Student: A tryptophan stands out in the site on our target, a TnsA endonuclease N-terminal domain-containing protein from Aeromonas.

The target sequence is: MKQKMVKQPIITDAEIAKTERYNRDIQAWGYRPWVTVRQSHTHGQGQIVYSHKTKREHHLLSRGERRPFFYFEHDPTVIDILEQYPLPLHKTLEIAASLNIVHPGNYKERGNHGGRIPAKTMTQDFFSVEAIR

The starting binder, a nanobody, is: QVQLQESGGGLVQAGDSLRLSCAASGRTVDKYGMGWFRQAPGKEREFVAASLVENRYADSVKGRFTISRNNAKNTVYLQMNSLKPEDTAVYYCVARKMDGGGYGSLEDAEEYWGQGTQVTVSS

Co-folded model of the target and the binder:
Amino acid sequence: MKQKMVKQPIITDAEIAKTERYNRDIQAWGYRPWVTVRQSHTHGQGQIVYSHKTKREHHLLSRGERRPFFYFEHDPTVIDILEQYPLPLHKTLEIAASLNIVHPGNYKERGNHGGRIPAKTMTQDFFSVEAIR
Amino acid sequence: QVQLQESGGGLVQAGDSLRLSCAASGRTVDKYGMGWFRQAPGKEREFVAASLVENRYADSVKGRFTISRNNAKNTVYLQMNSLKPEDTAVYYCVARKMDGGGYGSLEDAEEYWGQGTQVTVSS
């Protein structure tokens, strides 16, 4: 049987504005994760951990993130640790379409956009910045 | 409610210096991040400098511009040296309340902007 193409969520003006604000914020005020422990439902697994390497608190949203964080903290080639790093929404939508899988969306907001689902920005658990020799 | 008023803009020659001031009123801004953004005609608003825990600068102005603040006067300053024609823009003061958490939500309402002051640098 022919596989049906899945319907993708849309990029909203609200999500674009949120991204633009985020980019201004990190440039002016320093890195922050896209999603903090306070902003997430971690089921008690979230932890805020200080890094002597980056000189800031880091938001780990699950216990599974503790081991990679510890590895980066003690890796001498790593100079920065960017937890919950937001991925470009247009790229993740392109990838989801090419794989014929449903991109994450804010399904609680379906009625707010003419029956279309707003796309939700995906994050990478960590993006490490390494020294270049 | 925070009101921000920029001053000190004007027309200058390349290589000149200017000092911008941003006076805040309504409440003290000692717990706020204070900064400067600029917008040239036909371009998007871009970050220039910010003062919070430490001072931050856009790469294009680093070494030429210095941000400072006087909390007793509720005022932030931008000292602009070695001005170039590409520095021509409207300069906006911004005050942003920092809560120690992330800002990934459009629901954060504690950001205030001034009306802007024009800086024009002729060659």

How do they meet?

Tutor: The structures and binding effects here are computed, not measured, and may be mistaken. Numbering runs sequentially along each chain, without an antibody scheme. Your tryptophan is target Trp29. Against it lie the binder's Ala50, Leu52 and Arg56 from the CDR2 loop, and Val94 and Arg96 from CDR3. Binder Arg96 also forms a salt bridge with target Asp25, while framework residues Phe37 and Phe47 cover target Ala28.

Student: Are the binder mutations Gly35Leu, Arg56Pro and Tyr103Asp together harmful or helpful to the complex?

Tutor: Very harmful, by prediction. Originally, Gly35 in CDR1 grazes target Trp29, binder Arg56 rests on that ring, and Tyr103 in CDR3 lies against target Arg32. The variant has no reliable pose. Crowding, a constrained backbone or lost aromatic packing could each contribute.

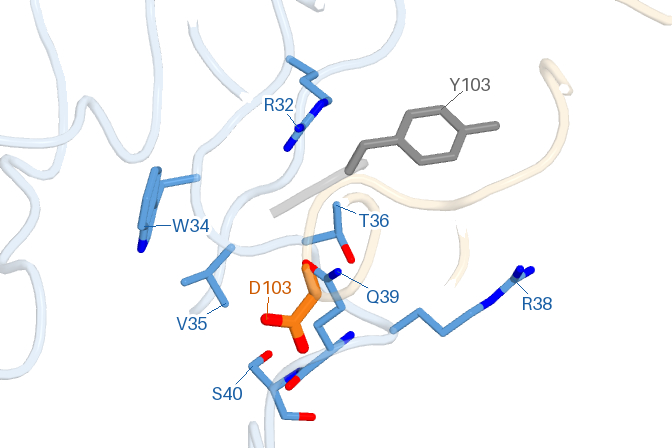
Tyr103Asp on the earlier pose, near target Arg32, Trp34 and Arg38, with the old side chain gray, the new one orange and target residues blue. Dashes in these pictures mark polar contacts in a single prediction; the text counts only contacts that most of the models share.

Student: How do Leu52Glu and Arg56His affect affinity?

Tutor: Predicted affinity decreases relative to the starting design. Both original side chains lean on target Trp29, and the variant cannot be placed with confidence. A carboxylate may suit that ring poorly, or histidine may lack arginine's reach.

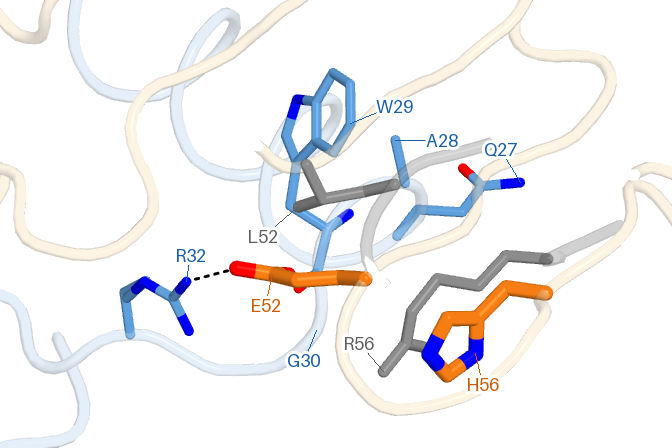
Leu52Glu and Arg56His, with target Gln27, Ala28, Trp29, Gly30 and Arg32.

Student: Give me a call on Gly35Leu, Tyr103Phe and Glu111Tyr: keep, cut, or indifferent?

Tutor: Cut; modelled binding worsens greatly. Binder Glu111 sits near the like charge of target Asp25, and phenylalanine retains Tyr103's ring, so those mutations look mild. Yet no dependable pose emerges. Both variants containing Gly35Leu fare very badly, which suggests crowding near target Trp29 without isolating it.

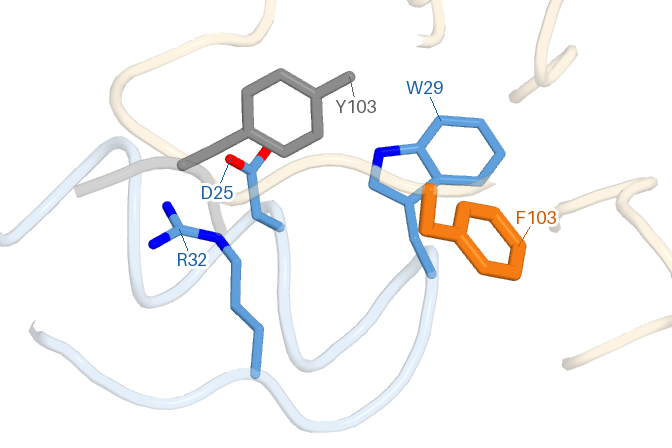
Tyr103Phe on the earlier pose, with target Asp25, Trp29 and Arg32.

Student: What is your best estimate for Val53Lys: does it strengthen, weaken or preserve binding?

Tutor: It strengthens binding, by this estimate, giving the best design so far. Neither valine nor lysine at this CDR2 position holds a steady contact with the target, so direct contacts don't explain the gain. The binder does shift, and Lys53 carries forward.

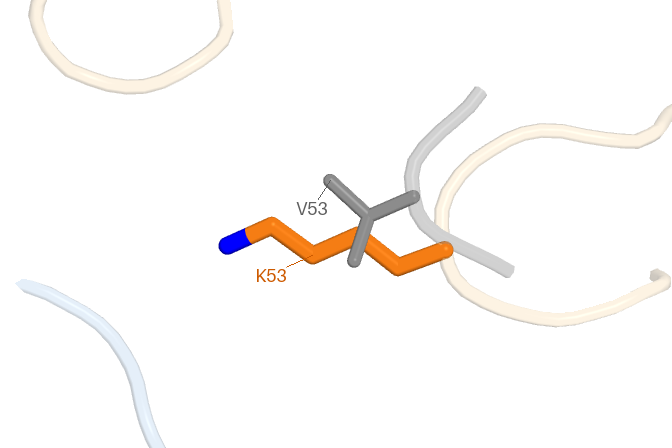
Val53Lys, with no target residue near enough to draw.

Student: Would a variant with Arg56Lys, Met98Val and Ser105Phe bind less well than the best design so far?

Tutor: Yes, far less well, by prediction. Binder Arg56 now hydrogen-bonds to the backbone of target Ile26, Gln27 and Ala28 while resting on Trp29. In CDR3, Met98 only brushes that tryptophan and Ser105 has no steady partner. The variant yields no trustworthy pose. Lysine lacks arginine's flat, hydrogen-bonding guanidinium group, which is one plausible cause.

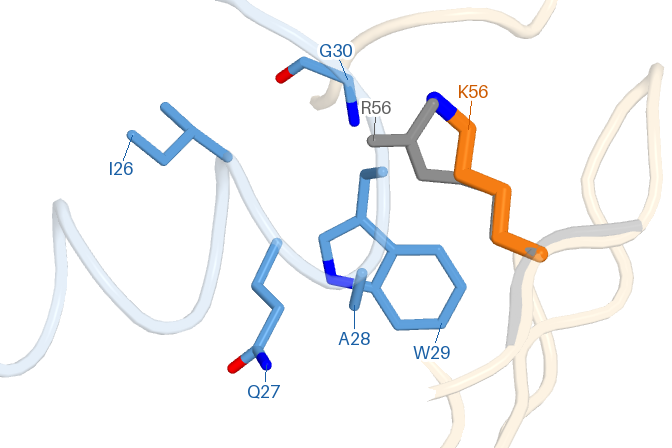
Arg56Lys on the earlier pose, beside target Ile26 through Gly30.

Student: Does Gly33Ile impair binding?

Tutor: Yes, predicted binding is severely impaired. This CDR1 glycine lies just within reach of target Trp29, and with isoleucine there is no convincing placement. Glycine has no side chain, so a bulky, branched replacement probably takes space the tryptophan needs or distorts the loop.

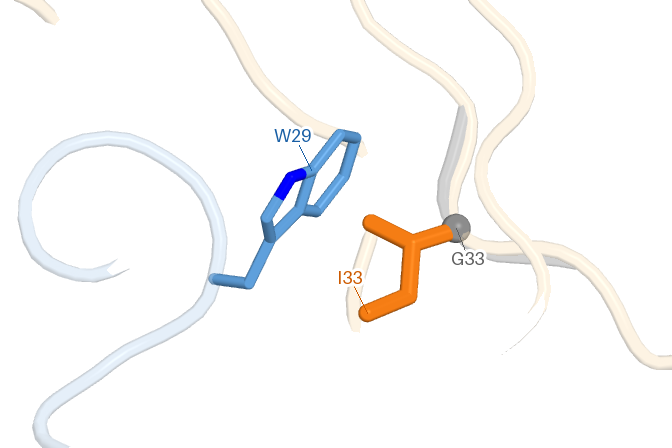
Gly33Ile on the earlier pose, beside target Trp29.

Student: Is Tyr103Ile harmful or helpful?

Tutor: Neither; it is predicted to be roughly neutral, and tyrosine stays. Isoleucine retains packing against target Asp25, Trp29 and Arg32 but loses Gly30, while binder Ser105 gains a hydrogen bond to target Gln39. In this pose, a large nonpolar side chain seems sufficient.

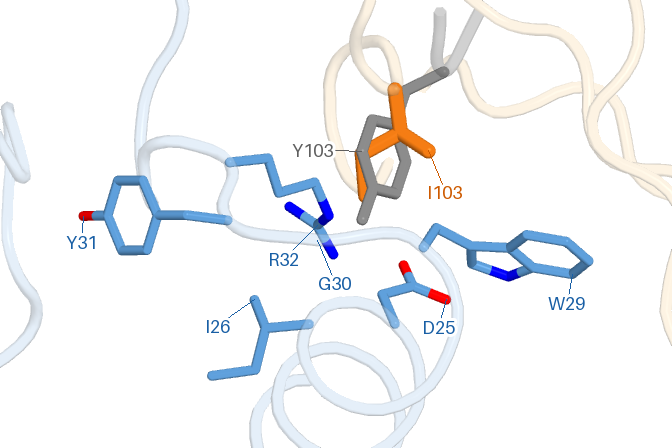
Tyr103Ile, with target Asp25, Trp29, Gly30 and Arg32.

Student: Evaluate the effect of Ser105His with Leu106Met on affinity.

Tutor: There is no discernible effect on computed affinity, so neither is retained. The original CDR3 residues hardly engage the target. Histidine adds packing and a hydrogen bond with target Gln39, and methionine lies against target Arg21 and Arg32. Those extra contacts may only repay the cost of ordering the side chains and displacing water.

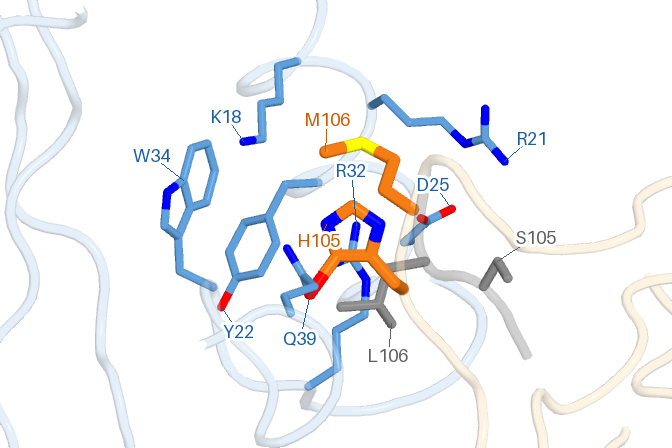
Ser105His and Leu106Met, with target Arg21, Arg32 and Gln39.

Student: Keep, cut, or indifferent for Leu52Gln with Arg56Lys?

Tutor: Cut; predicted binding worsens. Glutamine only skims target Trp29, where leucine packs. Lysine keeps a backbone hydrogen bond to target Gln27 but loses arginine's hold on Ile26, Ala28 and Trp29. The pose moves, and binder Glu111 loses a salt bridge to target Arg24. Positive charge alone may not replace arginine, though the two mutations aren't separated.

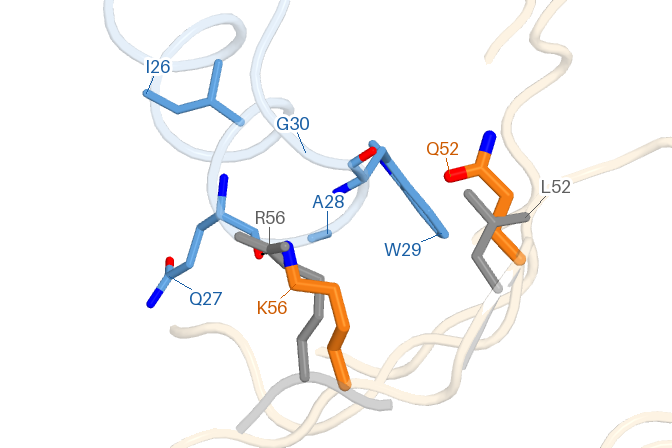
Leu52Gln and Arg56Lys, beside target Ile26 through Gly30.

Student: Would Ala50Asp, Ser105Trp and Leu106His strengthen, weaken or preserve binding?

Tutor: They weaken it greatly, by this estimate, leaving no reliable pose. Binder Ala50 nestles against target Ala28 and Trp29, whereas Ser105 and Leu106 make little contact. Burying aspartate's charge on that nonpolar patch could be costly, although the larger CDR3 side chains might also interfere.

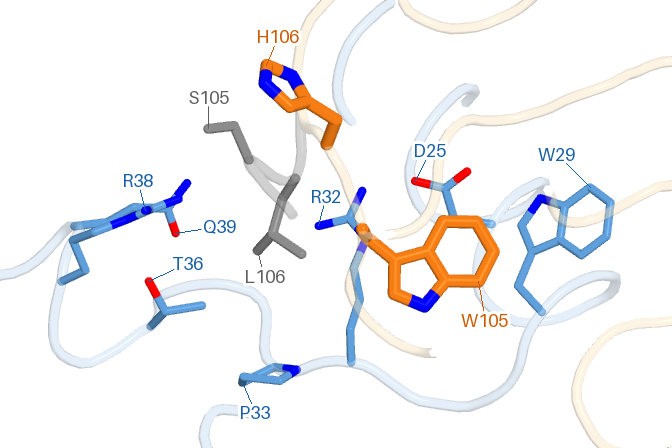
Ser105Trp and Leu106His on the earlier pose, with target Trp29, Arg32, Arg38 and Gln39.

Student: Would Gly100Glu with Gly101Tyr bind less well than the best design so far?

Tutor: No, it is expected to bind better, and both mutations carry forward. These CDR3 glycines offer the target almost nothing. Now Glu100 forms a salt bridge with target Arg38, and Tyr101 fits against target Thr36, Arg38, Ile48 and His59. As the pose adjusts, binder Arg56, Met98 and Tyr103 gain packing on target Gly30, Trp29 and Pro33, respectively. A complementary charge and a broad ring appear to recruit another patch of surface.

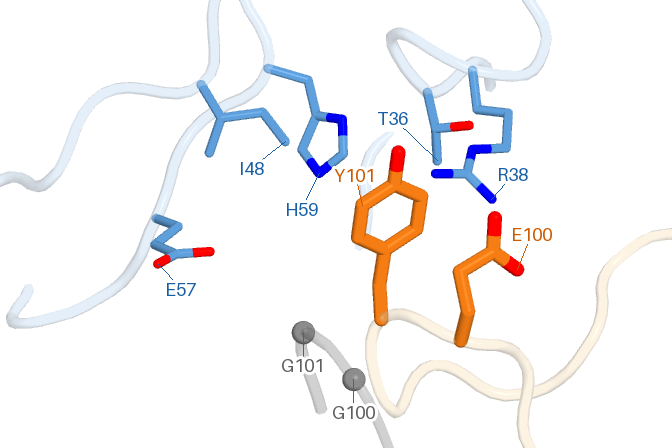
Gly100Glu and Gly101Tyr, with target Thr36, Arg38, Ile48, Glu57 and His59.

Student: Does Glu100Gly with Leu106Phe impair binding?

Tutor: Yes, modelled binding is impaired. Glycine gives up the salt bridge to target Arg38. Binder Leu106 by now sits among target Lys18, Tyr22, Arg32 and Trp34, with its backbone hydrogen-bonded to Arg21, whereas phenylalanine makes no lasting contact. The binder also shifts, and its Leu52 loses its packing on target Trp29. Either the missing charge or the ring's shape could be responsible.

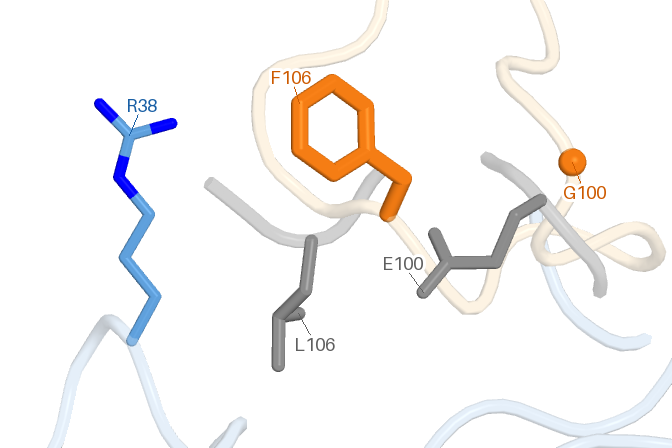
Glu100Gly and Leu106Phe, with the old binder laid onto the new pose and target Arg38 drawn.

Student: Is Tyr101Thr harmful or helpful to the complex?

Tutor: Harmful, in the prediction. Threonine merely grazes target Glu57, abandoning the patch that tyrosine covers. Binder Tyr103 also loses its packing on target Pro33, Thr36 and His59. This single mutation suggests that the large ring at 101 matters in its own right, perhaps also by positioning the loop.

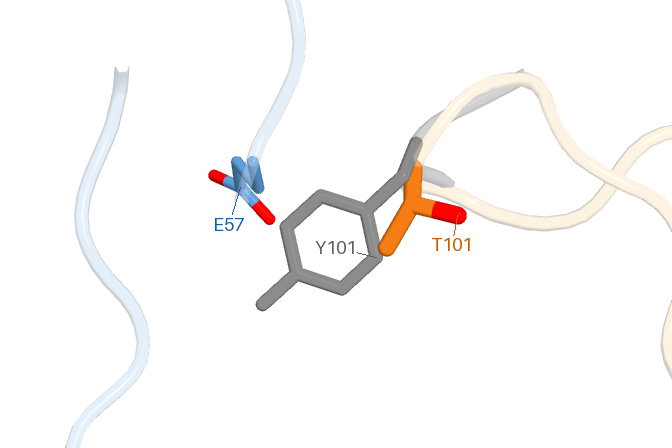
Tyr101Thr near target Glu57, with the old binder laid onto the new pose.

Student: What do Met34Ile and Asp108Ser do to affinity?

Tutor: Predicted affinity increases, making this the best design so far. Binder position 34 in CDR1 only skims target Trp29 with either side chain. In CDR3, Asp108 has just a glancing contact with target Arg21, while Ser108 hydrogen-bonds to it through the binder backbone. That bond doesn't require serine, so the gain may reflect loop shape or internal packing, from either mutation.

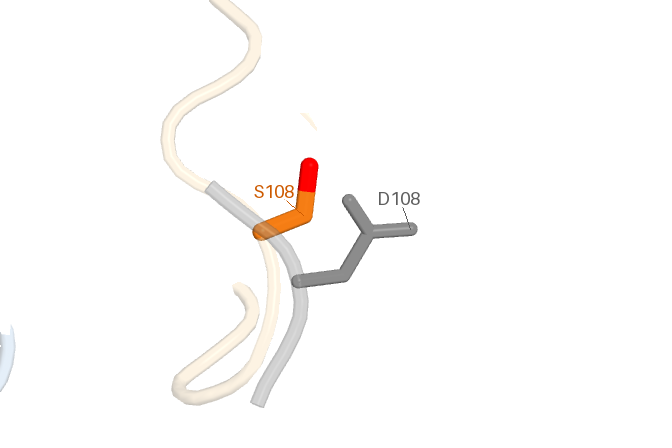
Asp108Ser, with no target residue near enough to draw.

Student: What is your call on Arg96Tyr with Leu106Tyr?

Tutor: Cut; computed binding worsens sharply. Binder Tyr96 still meets target Trp29 but loses arginine's salt bridge to Asp25 and its packing on Arg21. Binder Tyr106 keeps leucine's contacts and adds others, including a hydrogen bond to the backbone of target Trp34. The lost salt bridge is therefore the likelier cause, even though removing arginine also relieves a like-charge approach to target Arg21.

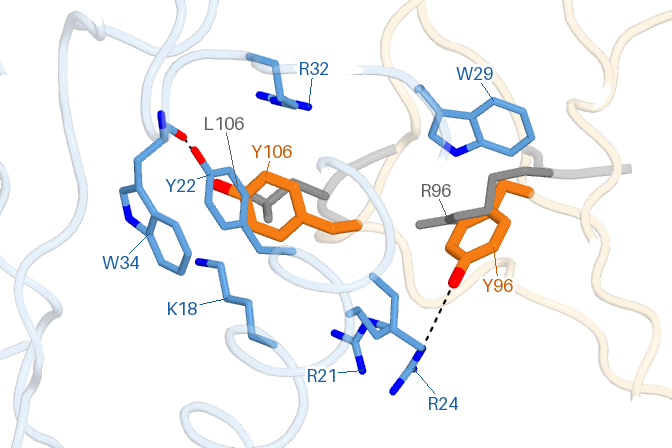
Arg96Tyr and Leu106Tyr, with target Lys18, Arg21, Tyr22, Trp29 and Trp34.

Student: Could you estimate whether Arg96Lys, Leu106Pro and Glu107Asp strengthen, weaken or preserve binding?

Tutor: They weaken it greatly, by this estimate. Lysine preserves the contacts with target Asp25 and Trp29, but proline loses leucine's packing and the backbone bond to target Arg21. The shorter Asp107 drops glutamate's salt bridge to target Lys18, and binder Asp99 loses its own to target Arg32. Keeping a positive charge at 96 apparently cannot offset loosening this stretch of CDR3.

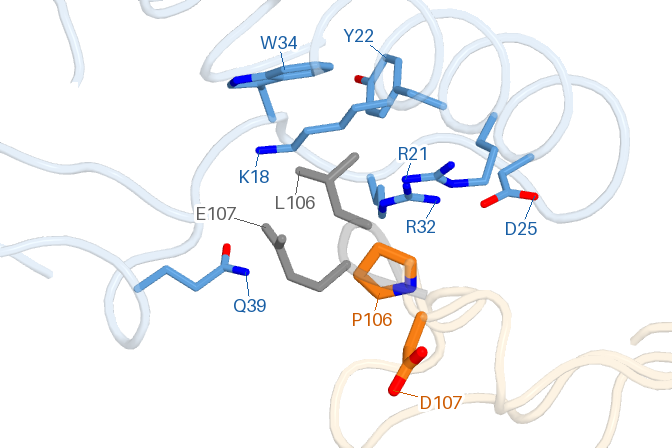
Leu106Pro and Glu107Asp, with target Lys18, Arg21, Tyr22, Arg32 and Trp34.

Student: Would the Tyr103Asn variant bind less well than the best design so far?

Tutor: Yes, less well, as modelled. Tyrosine lies against target Arg32, Pro33 and His59 and hydrogen-bonds to that histidine. Asparagine makes only faint contacts, the pose shifts, and binder Arg56 loses its packing on target Ala28, Trp29 and Gly30. Since isoleucine is tolerated in an earlier pose, nonpolar bulk is probably what asparagine lacks.

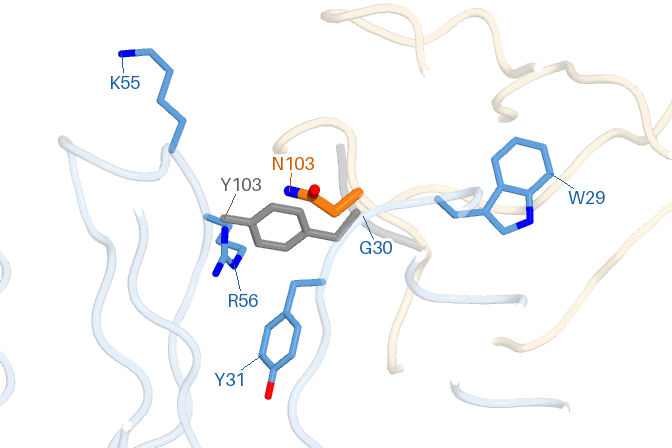
Tyr103Asn near target Trp29, Gly30, Lys55 and Arg56, with the old binder laid onto the new pose.

Student: Do Leu52Ala, Glu54Tyr and Gly104Pro impair binding?

Tutor: No, they improve predicted binding, and all are retained. Alanine surrenders most of leucine's contact with target Trp29. However, where binder Glu54 only brushes target Lys55, tyrosine lies against the target's own Arg56 and hydrogen-bonds to the backbone of its Glu57. Binder Lys53 gains a salt bridge to that glutamate. Binder Pro104 keeps glycine's backbone bond to target Arg32 and adds packing on Asp25 and Trp29, possibly stiffening CDR3 too. No single mutation can take the credit.

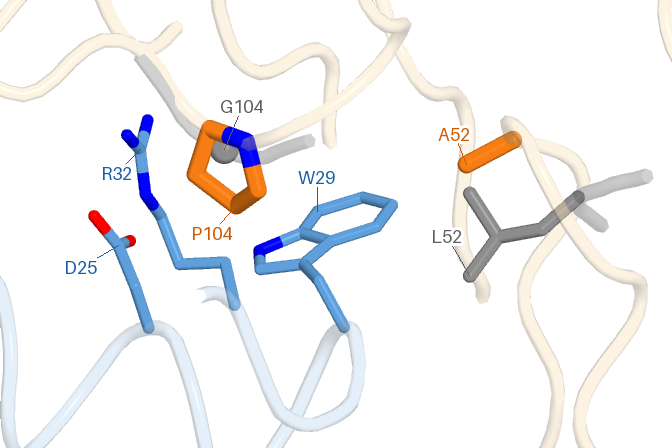
Gly104Pro and Leu52Ala, with target Asp25, Trp29 and Arg32.

Student: Which design is best overall?

Tutor: That one, combining Met34Ile, Leu52Ala, Val53Lys, Glu54Tyr, Gly100Glu, Gly101Tyr, Gly104Pro and Asp108Ser. It is predicted to bind far better than the start, with a confidently modelled interface.

Its sequence is: QVQLQESGGGLVQAGDSLRLSCAASGRTVDKYGIGWFRQAPGKEREFVAASAKYNRYADSVKGRFTISRNNAKNTVYLQMNSLKPEDTAVYYCVARKMDEYGYPSLESAEEYWGQGTQVTVSS

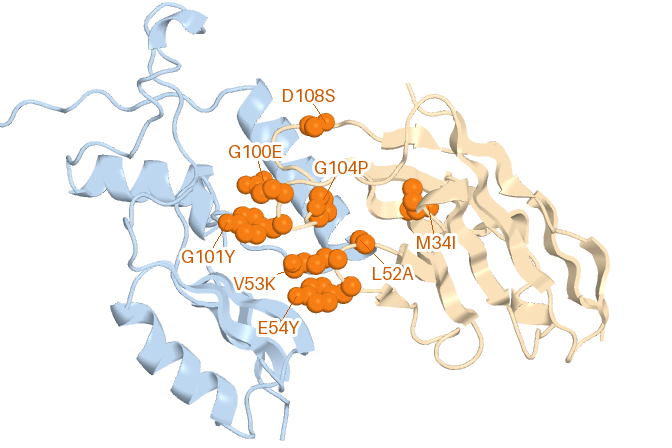
The whole final complex, with the target pale blue, the binder pale orange and side chains that differ from the start as orange spheres.

Student: So what does this target want from a binder?

Tutor: The predictions favor enclosing target Trp29 with the binder's small Ala50, nonpolar Val94, Met98 and Pro104, and arginines at 56 and 96. They favor matched charges around it: binder Arg96 with target Asp25, binder Lys53 with target Glu57, and binder Asp99, Glu100 and Glu107 with target Arg32, Arg38 and Lys18, respectively. Binder tyrosines at 101 and 103 spread the interface toward target His59, another at 54 reaches target Arg56, and leucine at 106 fits beside target Tyr22 and Trp34.

They disfavor bulk at binder position 33 and small polar residues at 101 or 103. With less certainty, since those mutations come in combinations, they also disfavor bulk at 35, charge at 50, replacing either arginine, and disturbing Leu106 and Glu107 once they are engaged. Extra contacts alone don't ensure better predicted binding, particularly when an existing salt bridge is lost.